# Annotated edits to a nanobody against a DUF4265 domain protein

The surface at stake is a mixed one. The edge of a strand runs into a glycine-containing loop, with a second strand and a polar loop on one side and a helix carrying acidic residues on the other. It belongs to a bacterial DUF4265 domain-containing protein, and the binder covering it is a nanobody, which reaches it with three loops (CDR1, CDR2 and CDR3) and a little framework. Every structure and outcome below is a prediction model's reading of the interface, not a laboratory measurement. Residues are numbered sequentially along each chain.

Target sequence: MDEETIIDIKMYVPEEASTGTYQVIKVSEHRYKLTNNDPFSEILTYGTTIEVLPEKKDNGALVFKKVYAESDYNLVVINLPISLNETEMRVVGQMIIDEGGYWEVIFGGMGYVNLPKTSTLNVITELNKLTKAKQEN

Starting nanobody: QVQLVESGGGLVQPGGSLRLSCVASGFTVSSSDMNWFRQAPGKEREFVAGVYSGKDKAYYADSVKGRFTVSRDDAKNTVYLQMNSLKPEDTGVYYCKRDWSRNAGSLWGQGTQVTVSS

A model of the two together, with the target as the first chain:
């Protein structure tokens, strides 16, 4: 059984005119699967497989060519309340993990939630239950 | 173990400048989203600025755009907040924060006081 090793790559994305560091799993010589989200991209999301050009930039960065395979996950971006405590976030986070999903917080409070397309979990509804309970005090 | 330590706060006149530092221990800032928050007396803690780990791109609250600059020095495992053109409204305790992920809980520093007054 093959081990999947998460690595960092430096990659220039022409559409963004920028180079970033991306967390990925190498799937073949010029193809990588993303293991986190690019918050500046609608297409470079958790679980997306990308293809890069054979030729690197002068600084050694890979060059994004195209999406090779779209993600098997849906992305929902949620503005998390600043008052959400660690216990509450662990509850919601565990629900996401139990569904086979992925989550991260970016920009100081934006929840990036990736759920398998087969999931029926509604993270916004679960967060609203937590915040509604606080308001009823 | 894992901690964030802020420094560089102080008393400054309106229009002045300060540079805050946030030194991380026990994890690498380059692999984490790092943010600055502040809390004025009697108010809730509010977002100020942050750096996205993947692209070294900064983002700011509207109230500080053009005056504050966040940056990261990966070699020193440190995040900075350069605060220029300070106003009395910028007074408060400034906190460094690492955002929560599935692999690590969120982490706050103890804060550093910034006072802007004549």
């Amino acid at each position: 059984m093959d081990e999947e090793t998460i690595i960092d790559i430096k990659m220039y994305v022409p559409e963004e005119a920028s180079t970033g560091t991306y967390q990925v799993i190498k799937v073949s010589e010029h193809r990588y699967k993303l293991t986190n989200n690019d918050p500046f991209s609608e297409i470079l999301t958790y679980g997306t497989t990308i293809e890069v050009l054979p030729e690197k930039k002068d600084n050694g960065a890979l060059v994004f060519k195209k999406v090779y395979a779209e993600s098997d996950y849906n992305l929902v971006v949620i503005n998390l309340p600043i008052s959400l405590n660690e216990t509450e976030m662990r509850v919601v986070g565990q629900m996401i993990i139990d569904e086979g999903g992925y989550w991260e917080v970016i920009f100081g409070g934006m929840g990036y939630v990736n759920l398998p397309k087969t999931s029926t979990l509604n993270v916004i509804t679960e967060l609203n239950k937590l915040t509604k309970a606080k308001q009823e005090n | 173990q894992v901690q964030l330590v802020e420094s560089g706060g102080g008393l400054v006149q309106p229009g002045g400048s300060l540079r805050l530092s946030c030194v991380a221990s026990g994890f690498t800032v380059s692999s984490s989203d790092m943010n600055w928050f502040r809390q004025a007396p009697g108010k809730e803690r509010e977002f100020v600025a942050g750096v996205y780990s993947g692209k070294d791109k900064a983002y700011y609250a509207d109230s500080v755009k053009g005056r504050f600059t966040v940056s990261r020095d990966d070699a020193k495992n440190t995040v900075y907040l350069q605060m220029n053109s300070l106003k009395p409204e910028d007074t408060g305790v400034y906190y460094c924060k690492r955002d929560w992920s599935r692999n690590a809980g969120s982490l706050w520093g103890q804060g550093t006081q910034v006072t802007v007054s004549s």

In the starting model, the binder's CDR3 lay along target residues Tyr102 to Val105, with Trp100 also reaching Glu86 and Met89 on the helix. In CDR2, Tyr52 packed on Pro39, Phe40 and Ile106, while Lys55 formed salt bridges with Glu16 and Asp38. Tyr59 and Asn35 met the loop at Phe107 and Gly108. This design was the first current lead.

## Arginine 102 to serine

This CDR3 edit was predicted to strengthen binding, and the mutant became the current lead. The binder's Arg102 had packed on the target's Tyr102 and Trp103. Ser102 packed on Ile97 and Tyr102 instead, and it gained a backbone-to-backbone hydrogen bond with Trp103 plus one from its side chain to that residue's backbone. Asn35 lost its contacts with Gly108. A likely reason is size: a small polar side chain may let the loop sit closer to the strand.

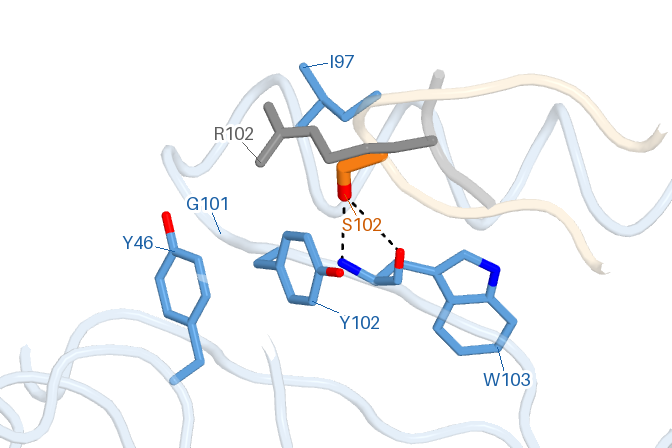
Close-up of arginine 102 to serine near target residues Ile97, Tyr102 and Trp103; the old side chain is gray, the new one orange and the target's residues blue. Throughout, dashed lines are the polar contacts of just the one model drawn; the text follows the consensus of the predictions, so the two can differ.

## Serine 106 to glycine

Binding was predicted to stay about the same with this edit near the end of CDR3, so the current lead stood. Ser106 had hydrogen-bonded to Glu86 on the target's helix. Glycine has no side chain to do so and made only slight contact there. Tyr59 also lost its hydrogen bond to the backbone of Phe107. Neither bond, it seems, contributed much to the prediction.

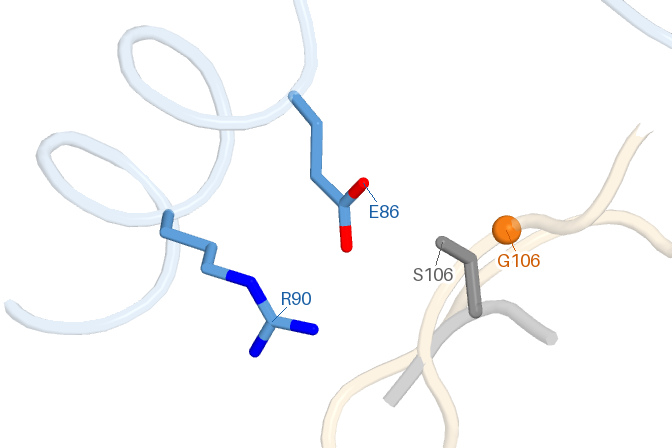
Close-up of serine 106 to glycine, with target residues Glu86 and Arg90.

## Tyrosine 59 to glycine and serine 102 to lysine

Together, these edits were predicted to weaken binding, and the mutant was set aside. In the current lead, Tyr59 packed on Phe107 and bonded to its backbone, while Ser102 held its place beside Trp103. The model could not place either replacement reliably, so the contacts cannot show how binding was lost or which edit mattered more.

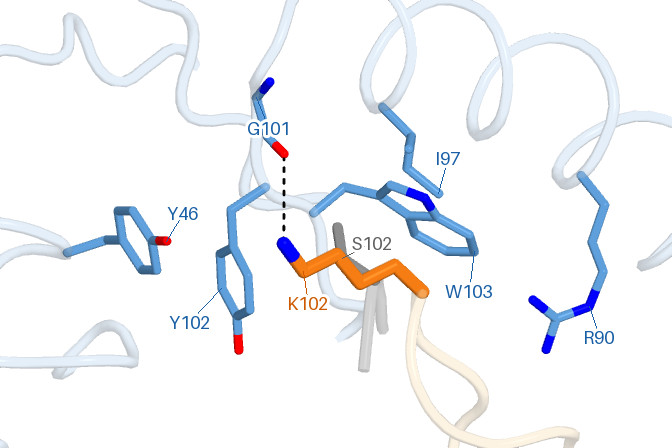
Close-up of serine 102 to lysine, with target residues Ile97, Tyr102 and Trp103.

## Tyrosine 59 to arginine and asparagine 103 to alanine

This pair was predicted to leave binding nearly unchanged, and the current lead was kept. Arg59 still packed on Phe107 but lost the hydrogen bond to its backbone. Asn103 had only brushed the target's Tyr102, and Ala103 made no steady contact. Asn35, Tyr52 and Asp99 all gained contacts with Phe107, which may have offset the loss.

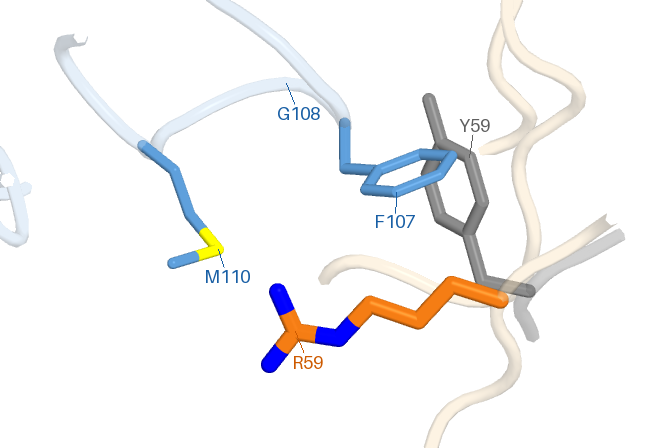
Close-up of tyrosine 59 to arginine, with target residues Phe107, Gly108 and Met110.

## Aspartate 33 to serine

This single CDR1 edit was predicted to strengthen binding greatly, and the mutant became the current lead. Asp33 had packed on Ile106 and hydrogen-bonded to the backbone of Phe107. Ser33 kept that bond without the negative charge. Nearby, Tyr52 gained hydrogen bonds to Asn36 and Glu104. The gain probably reflects the cost of holding a charged group against greasy Ile106, a cost serine avoids.

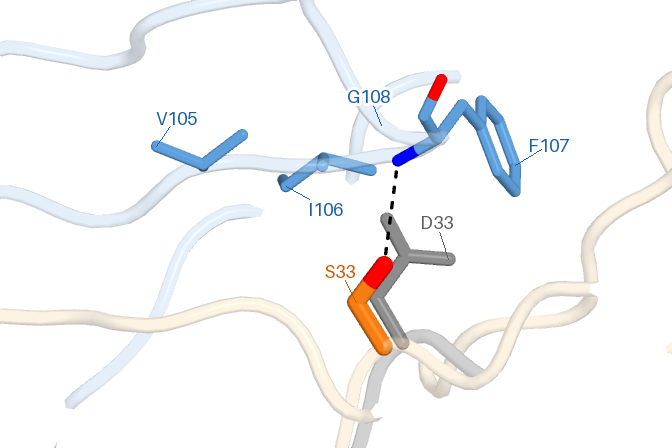
Close-up of aspartate 33 to serine, with target residues Val105, Ile106, Phe107 and Gly108.

## Aspartate 99 to asparagine and asparagine 103 to aspartate

The double mutant was predicted to impair binding and was not carried forward. Asp99, in CDR3, packed on Val105 and Ile106, and its side chain bonded to the backbones of Phe107 and Gly108. Asn99 bonded to the backbones of Val105 and Phe107 and packed only on Val105. Position 103 barely touched the target's Tyr102 before or after. The altered contacts at 99 may explain the loss, but the pair was not separated.

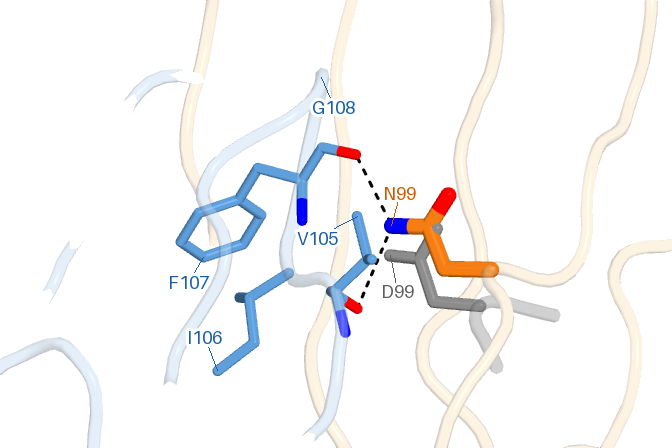
Close-up of aspartate 99 to asparagine, with target residues Val105, Ile106, Phe107 and Gly108.

## Serine 30 to asparagine and aspartate 99 to valine

Here binding was predicted to weaken greatly, and the current lead held. Val99 still packed on Val105 and Ile106, but both hydrogen bonds to the loop backbone were gone. In CDR1, Asn30 lost the bond that Ser30 had made to Asp8. Valine's side chain cannot hydrogen-bond, which probably hurt at 99, although the change at 30 may have contributed.

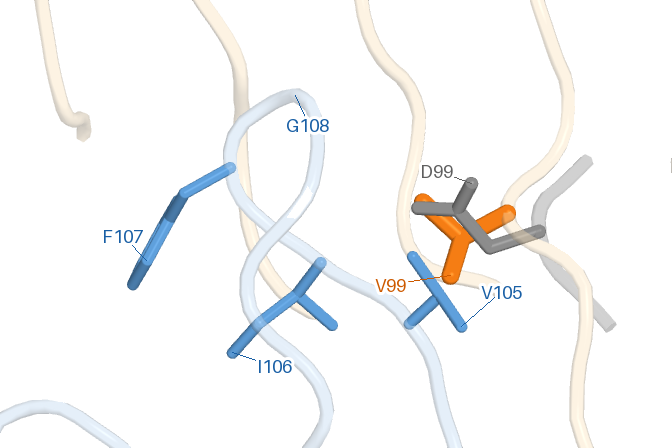
Close-up of aspartate 99 to valine, with target residues Val105, Ile106, Phe107 and Gly108.

## Asparagine 35 to valine and serine 53 to glutamate

This mutant was predicted to bind less well than the current lead, which stayed in place. Val35 packed on Phe107 just as Asn35 had. In CDR2, Glu53 kept a hydrogen bond to Asn36, exchanged one to the backbone of Thr21 for one to the backbone of Gln23, and added packing on Tyr22. On paper little was lost, so the contacts do not explain the decline.

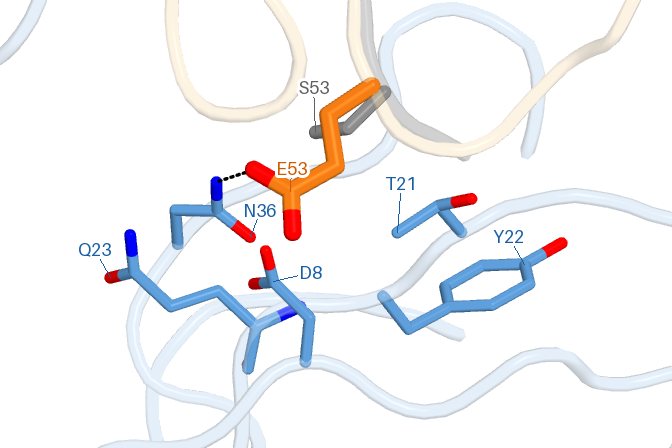
Close-up of serine 53 to glutamate, with target residues Thr21, Tyr22, Gln23 and Asn36.

## Tyrosine 52 to leucine and glycine 54 to tyrosine

These two CDR2 edits were predicted to weaken binding severely, and neither was kept. Tyr52 had hydrogen-bonded to Asn36 and Glu104 while packing on Pro39, Ile106 and Phe107. Leu52 packed on Pro39, Phe40 and Phe107 but had no polar group for those bonds. Gly54 had paired with the backbone of Thr21; Tyr54 lost that pairing, despite many new contacts from Gly20 to Pro39. The loss of Tyr52's hydrogen bonds is one plausible cause, and the bulk at 54 another.

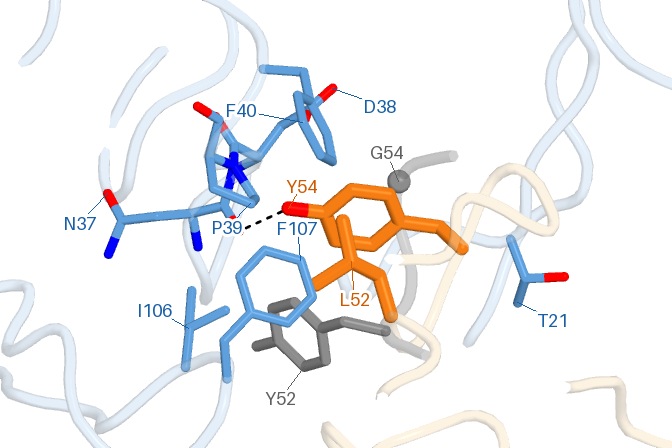
Close-up of tyrosine 52 to leucine and glycine 54 to tyrosine, with target residues Thr21, Asn37, Asp38, Pro39 and Phe107.

## Serine 31 to asparagine and aspartate 56 to threonine

Predicted binding hardly moved, and the current lead was retained. Residue 31 in CDR1 grazed Asp8 and Gln23 with either side chain. Asp56 in CDR2 had only light contact with Thr19 and Gly20, and Thr56 had none that lasted. Edits at such lightly used positions might be expected to matter little.

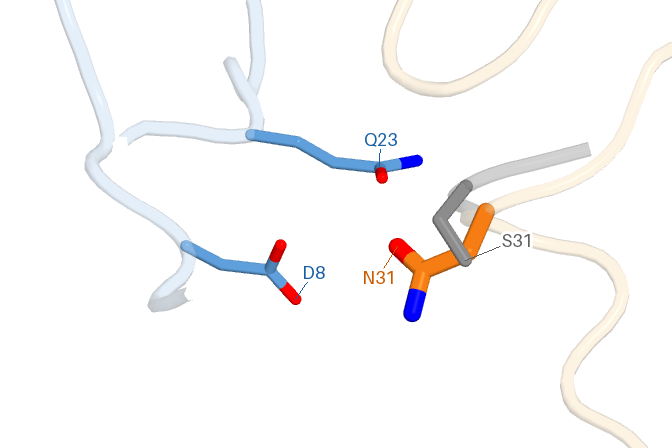
Close-up of serine 31 to asparagine, with target residues Asp8 and Gln23.

## Serine 102 to leucine and serine 106 to histidine

With both CDR3 edits in place, binding was predicted to be far weaker, and the mutant was dropped. Ser102 had bonded to Trp103 through both its backbone and its side chain. Leu102 kept only packing on Ile97. His106 lost the hydrogen bond to Glu86 and brushed Met89. Leucine is larger and cannot replace serine's side-chain bonds, so position 102 is the likelier source of the damage, though not a proven one.

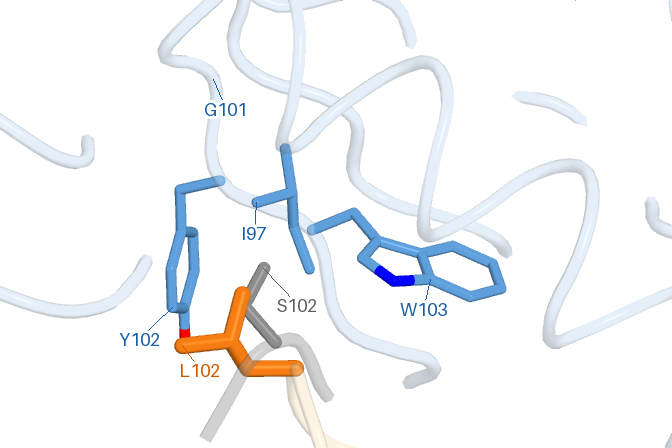
Close-up of serine 102 to leucine, with target residues Ile97, Tyr102 and Trp103.

## Serine 33 to phenylalanine and tyrosine 52 to tryptophan

The aromatic pair was predicted to impair binding, leaving the current lead as it was. Phe33 packed on Pro39, Ile106 and Phe107 but lost Ser33's hydrogen bond to the backbone of Phe107. Trp52 shifted towards Tyr22, Asp38, Pro39 and Phe40, giving up Tyr52's bonds to Asn36 and Glu104. Added bulk probably displaced the loops here, and the two edits cannot be judged separately.

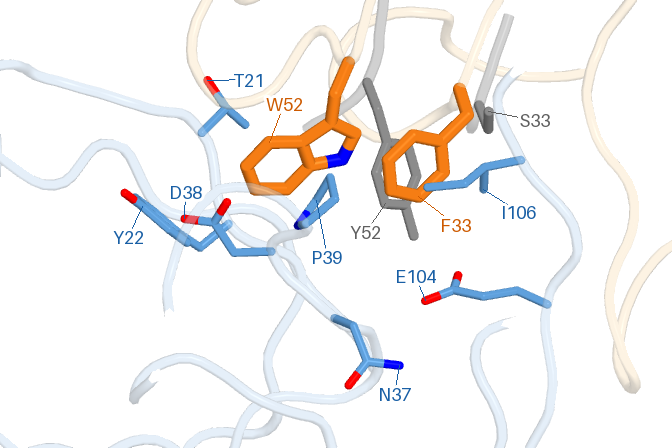
Close-up of serine 33 to phenylalanine and tyrosine 52 to tryptophan, with target residues Tyr22, Asp38, Pro39, Glu104 and Ile106.

## Serine 31 to proline and serine 102 to threonine

This combination, too, was predicted to weaken binding, and it was not adopted. Pro31 still made only light contact with the target. Thr102 kept its packing on Ile97 and Tyr102 and its bonds to the backbone of Trp103, losing just one hydrogen bond to that residue's side chain. So modest a change does not clearly account for the result.

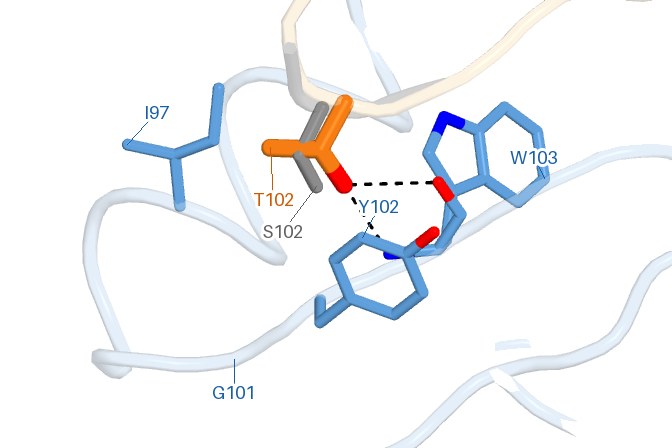
Close-up of serine 102 to threonine, with target residues Ile97, Tyr102 and Trp103.

## Serine 31 to arginine and asparagine 103 to arginine

Two new arginines were predicted to improve binding, and the mutant became the current lead. Arg31 formed a salt bridge with Asp8, bonded to the backbone of Ile6 and packed on Gln23, where Ser31 had made only light contact. Arg103 hydrogen-bonded to Gln23 and to the backbone of Thr35, and packed on Thr35 and the target's Tyr102. The attraction between Arg31 and Asp8 probably helped, but the share owed to each arginine is unknown.

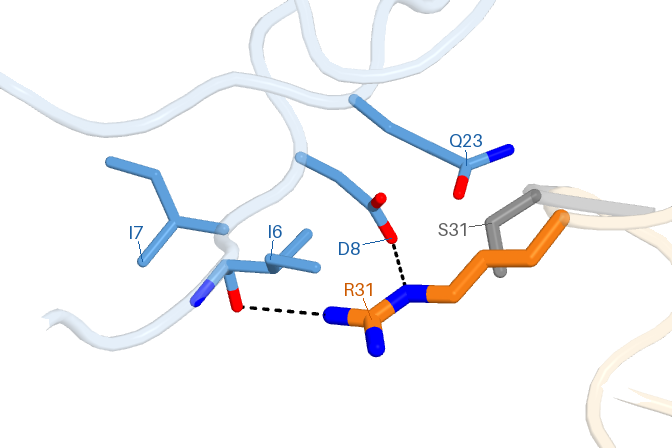
Close-up of serine 31 to arginine, with target residues Ile6, Asp8 and Gln23.

## Asparagine 35 to glycine and serine 101 to glycine

The double glycine mutant was predicted to strengthen binding and replaced the current lead. Its direct contacts suggest no such gain: Gly35 lost the packing on Phe107, and Gly101 lost Ser101's backbone hydrogen bond to Arg90 and its packing on Glu104. Elsewhere, Phe47 packed on Gly108, and Tyr52 gained contacts with Asn36 and Asn37. These shifts do not settle why the prediction improved.

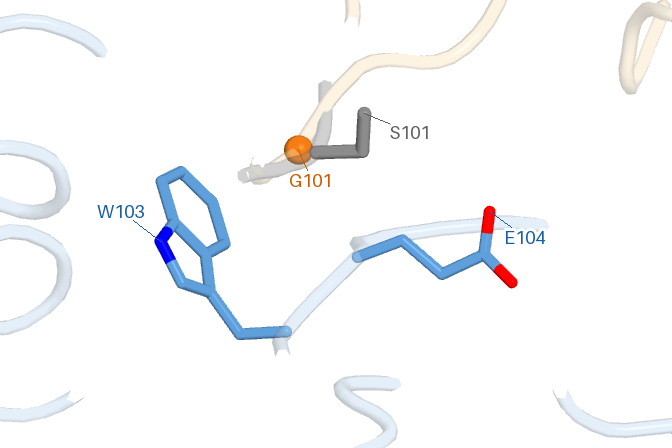
Close-up of serine 101 to glycine, with target residues Trp103 and Glu104.

## Serine 102 to arginine and arginine 103 to glycine

These neighboring edits were predicted to weaken binding greatly, and the current lead remained. Arg102 took over much of Arg103's role, bonding to Gln23 and to the backbone of Thr35, but the bonds between Ser102 and Trp103 disappeared. Gly103 made little contact, and Trp100 and Ala104 lost their contacts with Arg90. An arginine at 102 seems a poor substitute for serine beside the strand, even when it finds polar partners.

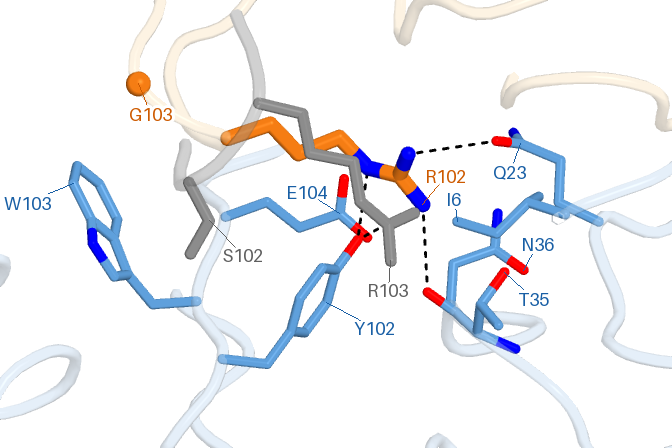
Close-up of serine 102 to arginine and arginine 103 to glycine, with target residues Gln23, Thr35, Tyr102 and Trp103.

## Lysine 55 to glutamate

Reversing the charge at this CDR2 position was predicted to make little difference to binding, and the current lead was kept. Lys55 had formed salt bridges with Glu16 and Asp38, bonded to Tyr22 and packed on Phe40. Glu55 made no steady contact, as might be expected of a negative side chain near acidic residues. Arg31 gained contacts with Ile6 and Gln23, which may have compensated in part.

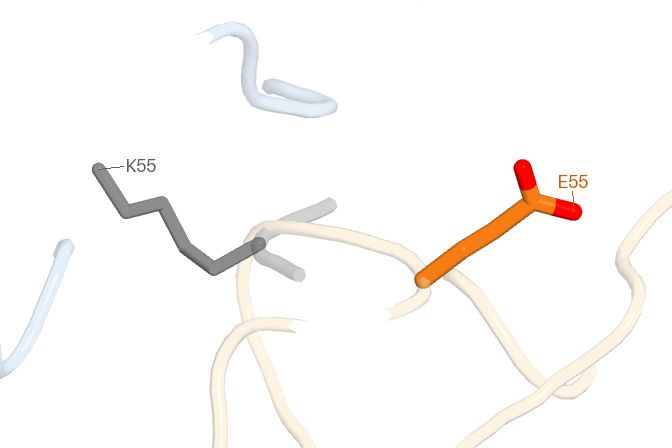
Close-up of lysine 55 to glutamate, with the old binder laid onto the new pose; no target residue is close enough to be drawn.

## The overall best design

The best design was the double glycine mutant, which carried serine at 33 and 102, arginine at 31 and 103, and glycine at 35 and 101. It was predicted to bind far more strongly than the starting nanobody, through an interface modelled with confidence.

Final nanobody: QVQLVESGGGLVQPGGSLRLSCVASGFTVSRSSMGWFRQAPGKEREFVAGVYSGKDKAYYADSVKGRFTVSRDDAKNTVYLQMNSLKPEDTGVYYCKRDWGSRAGSLWGQGTQVTVSS

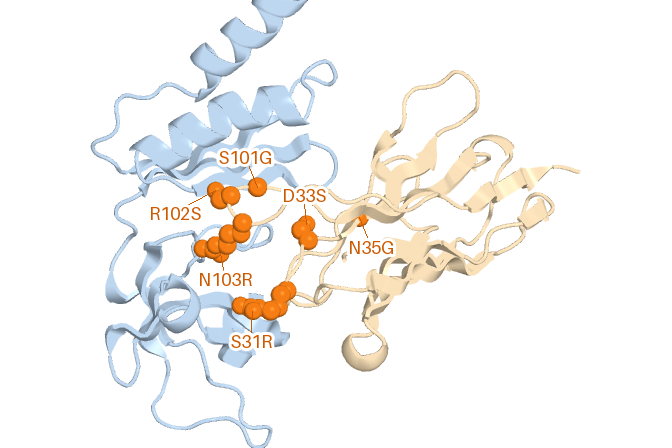
The whole final complex, with the target in pale blue, the binder in pale orange and the side chains that differ from the start as orange spheres.

## What this target wants from a binder

The predictions favor a small polar residue at binder position 102, beside the target's Trp103. Serine beat arginine there when tested alone, and every mutant with lysine, leucine, threonine or arginine in its place did worse, though always alongside another edit. Position 33, near Ile106 and Phe107, favors a small uncharged side chain that can hydrogen-bond. Serine clearly beat aspartate, while phenylalanine came in a weaker pair.

Aspartate looks best at 99, where it bonds to the loop backbone, and tyrosine at 52, where it combines packing with hydrogen bonds to Asn36 and Glu104. Both lessons rest on paired edits. Arginines at 31 and 103 suit Asp8 and the polar surface around Gln23 and Thr35, but they were credited only together, as were the glycines at 35 and 101.

Other positions appear more forgiving. Glycine at 106 and glutamate at 55 changed little, despite the bonds they removed, and arginine at 59 was tolerated in a pair. Trp100 packs broadly on the helix and strand, but it was never varied, so its importance is only inferred. What the predictions advise against is bulk beside Trp103, a negative charge against Ile106, and new contacts bought by giving up hydrogen bonds along the strand and its loop.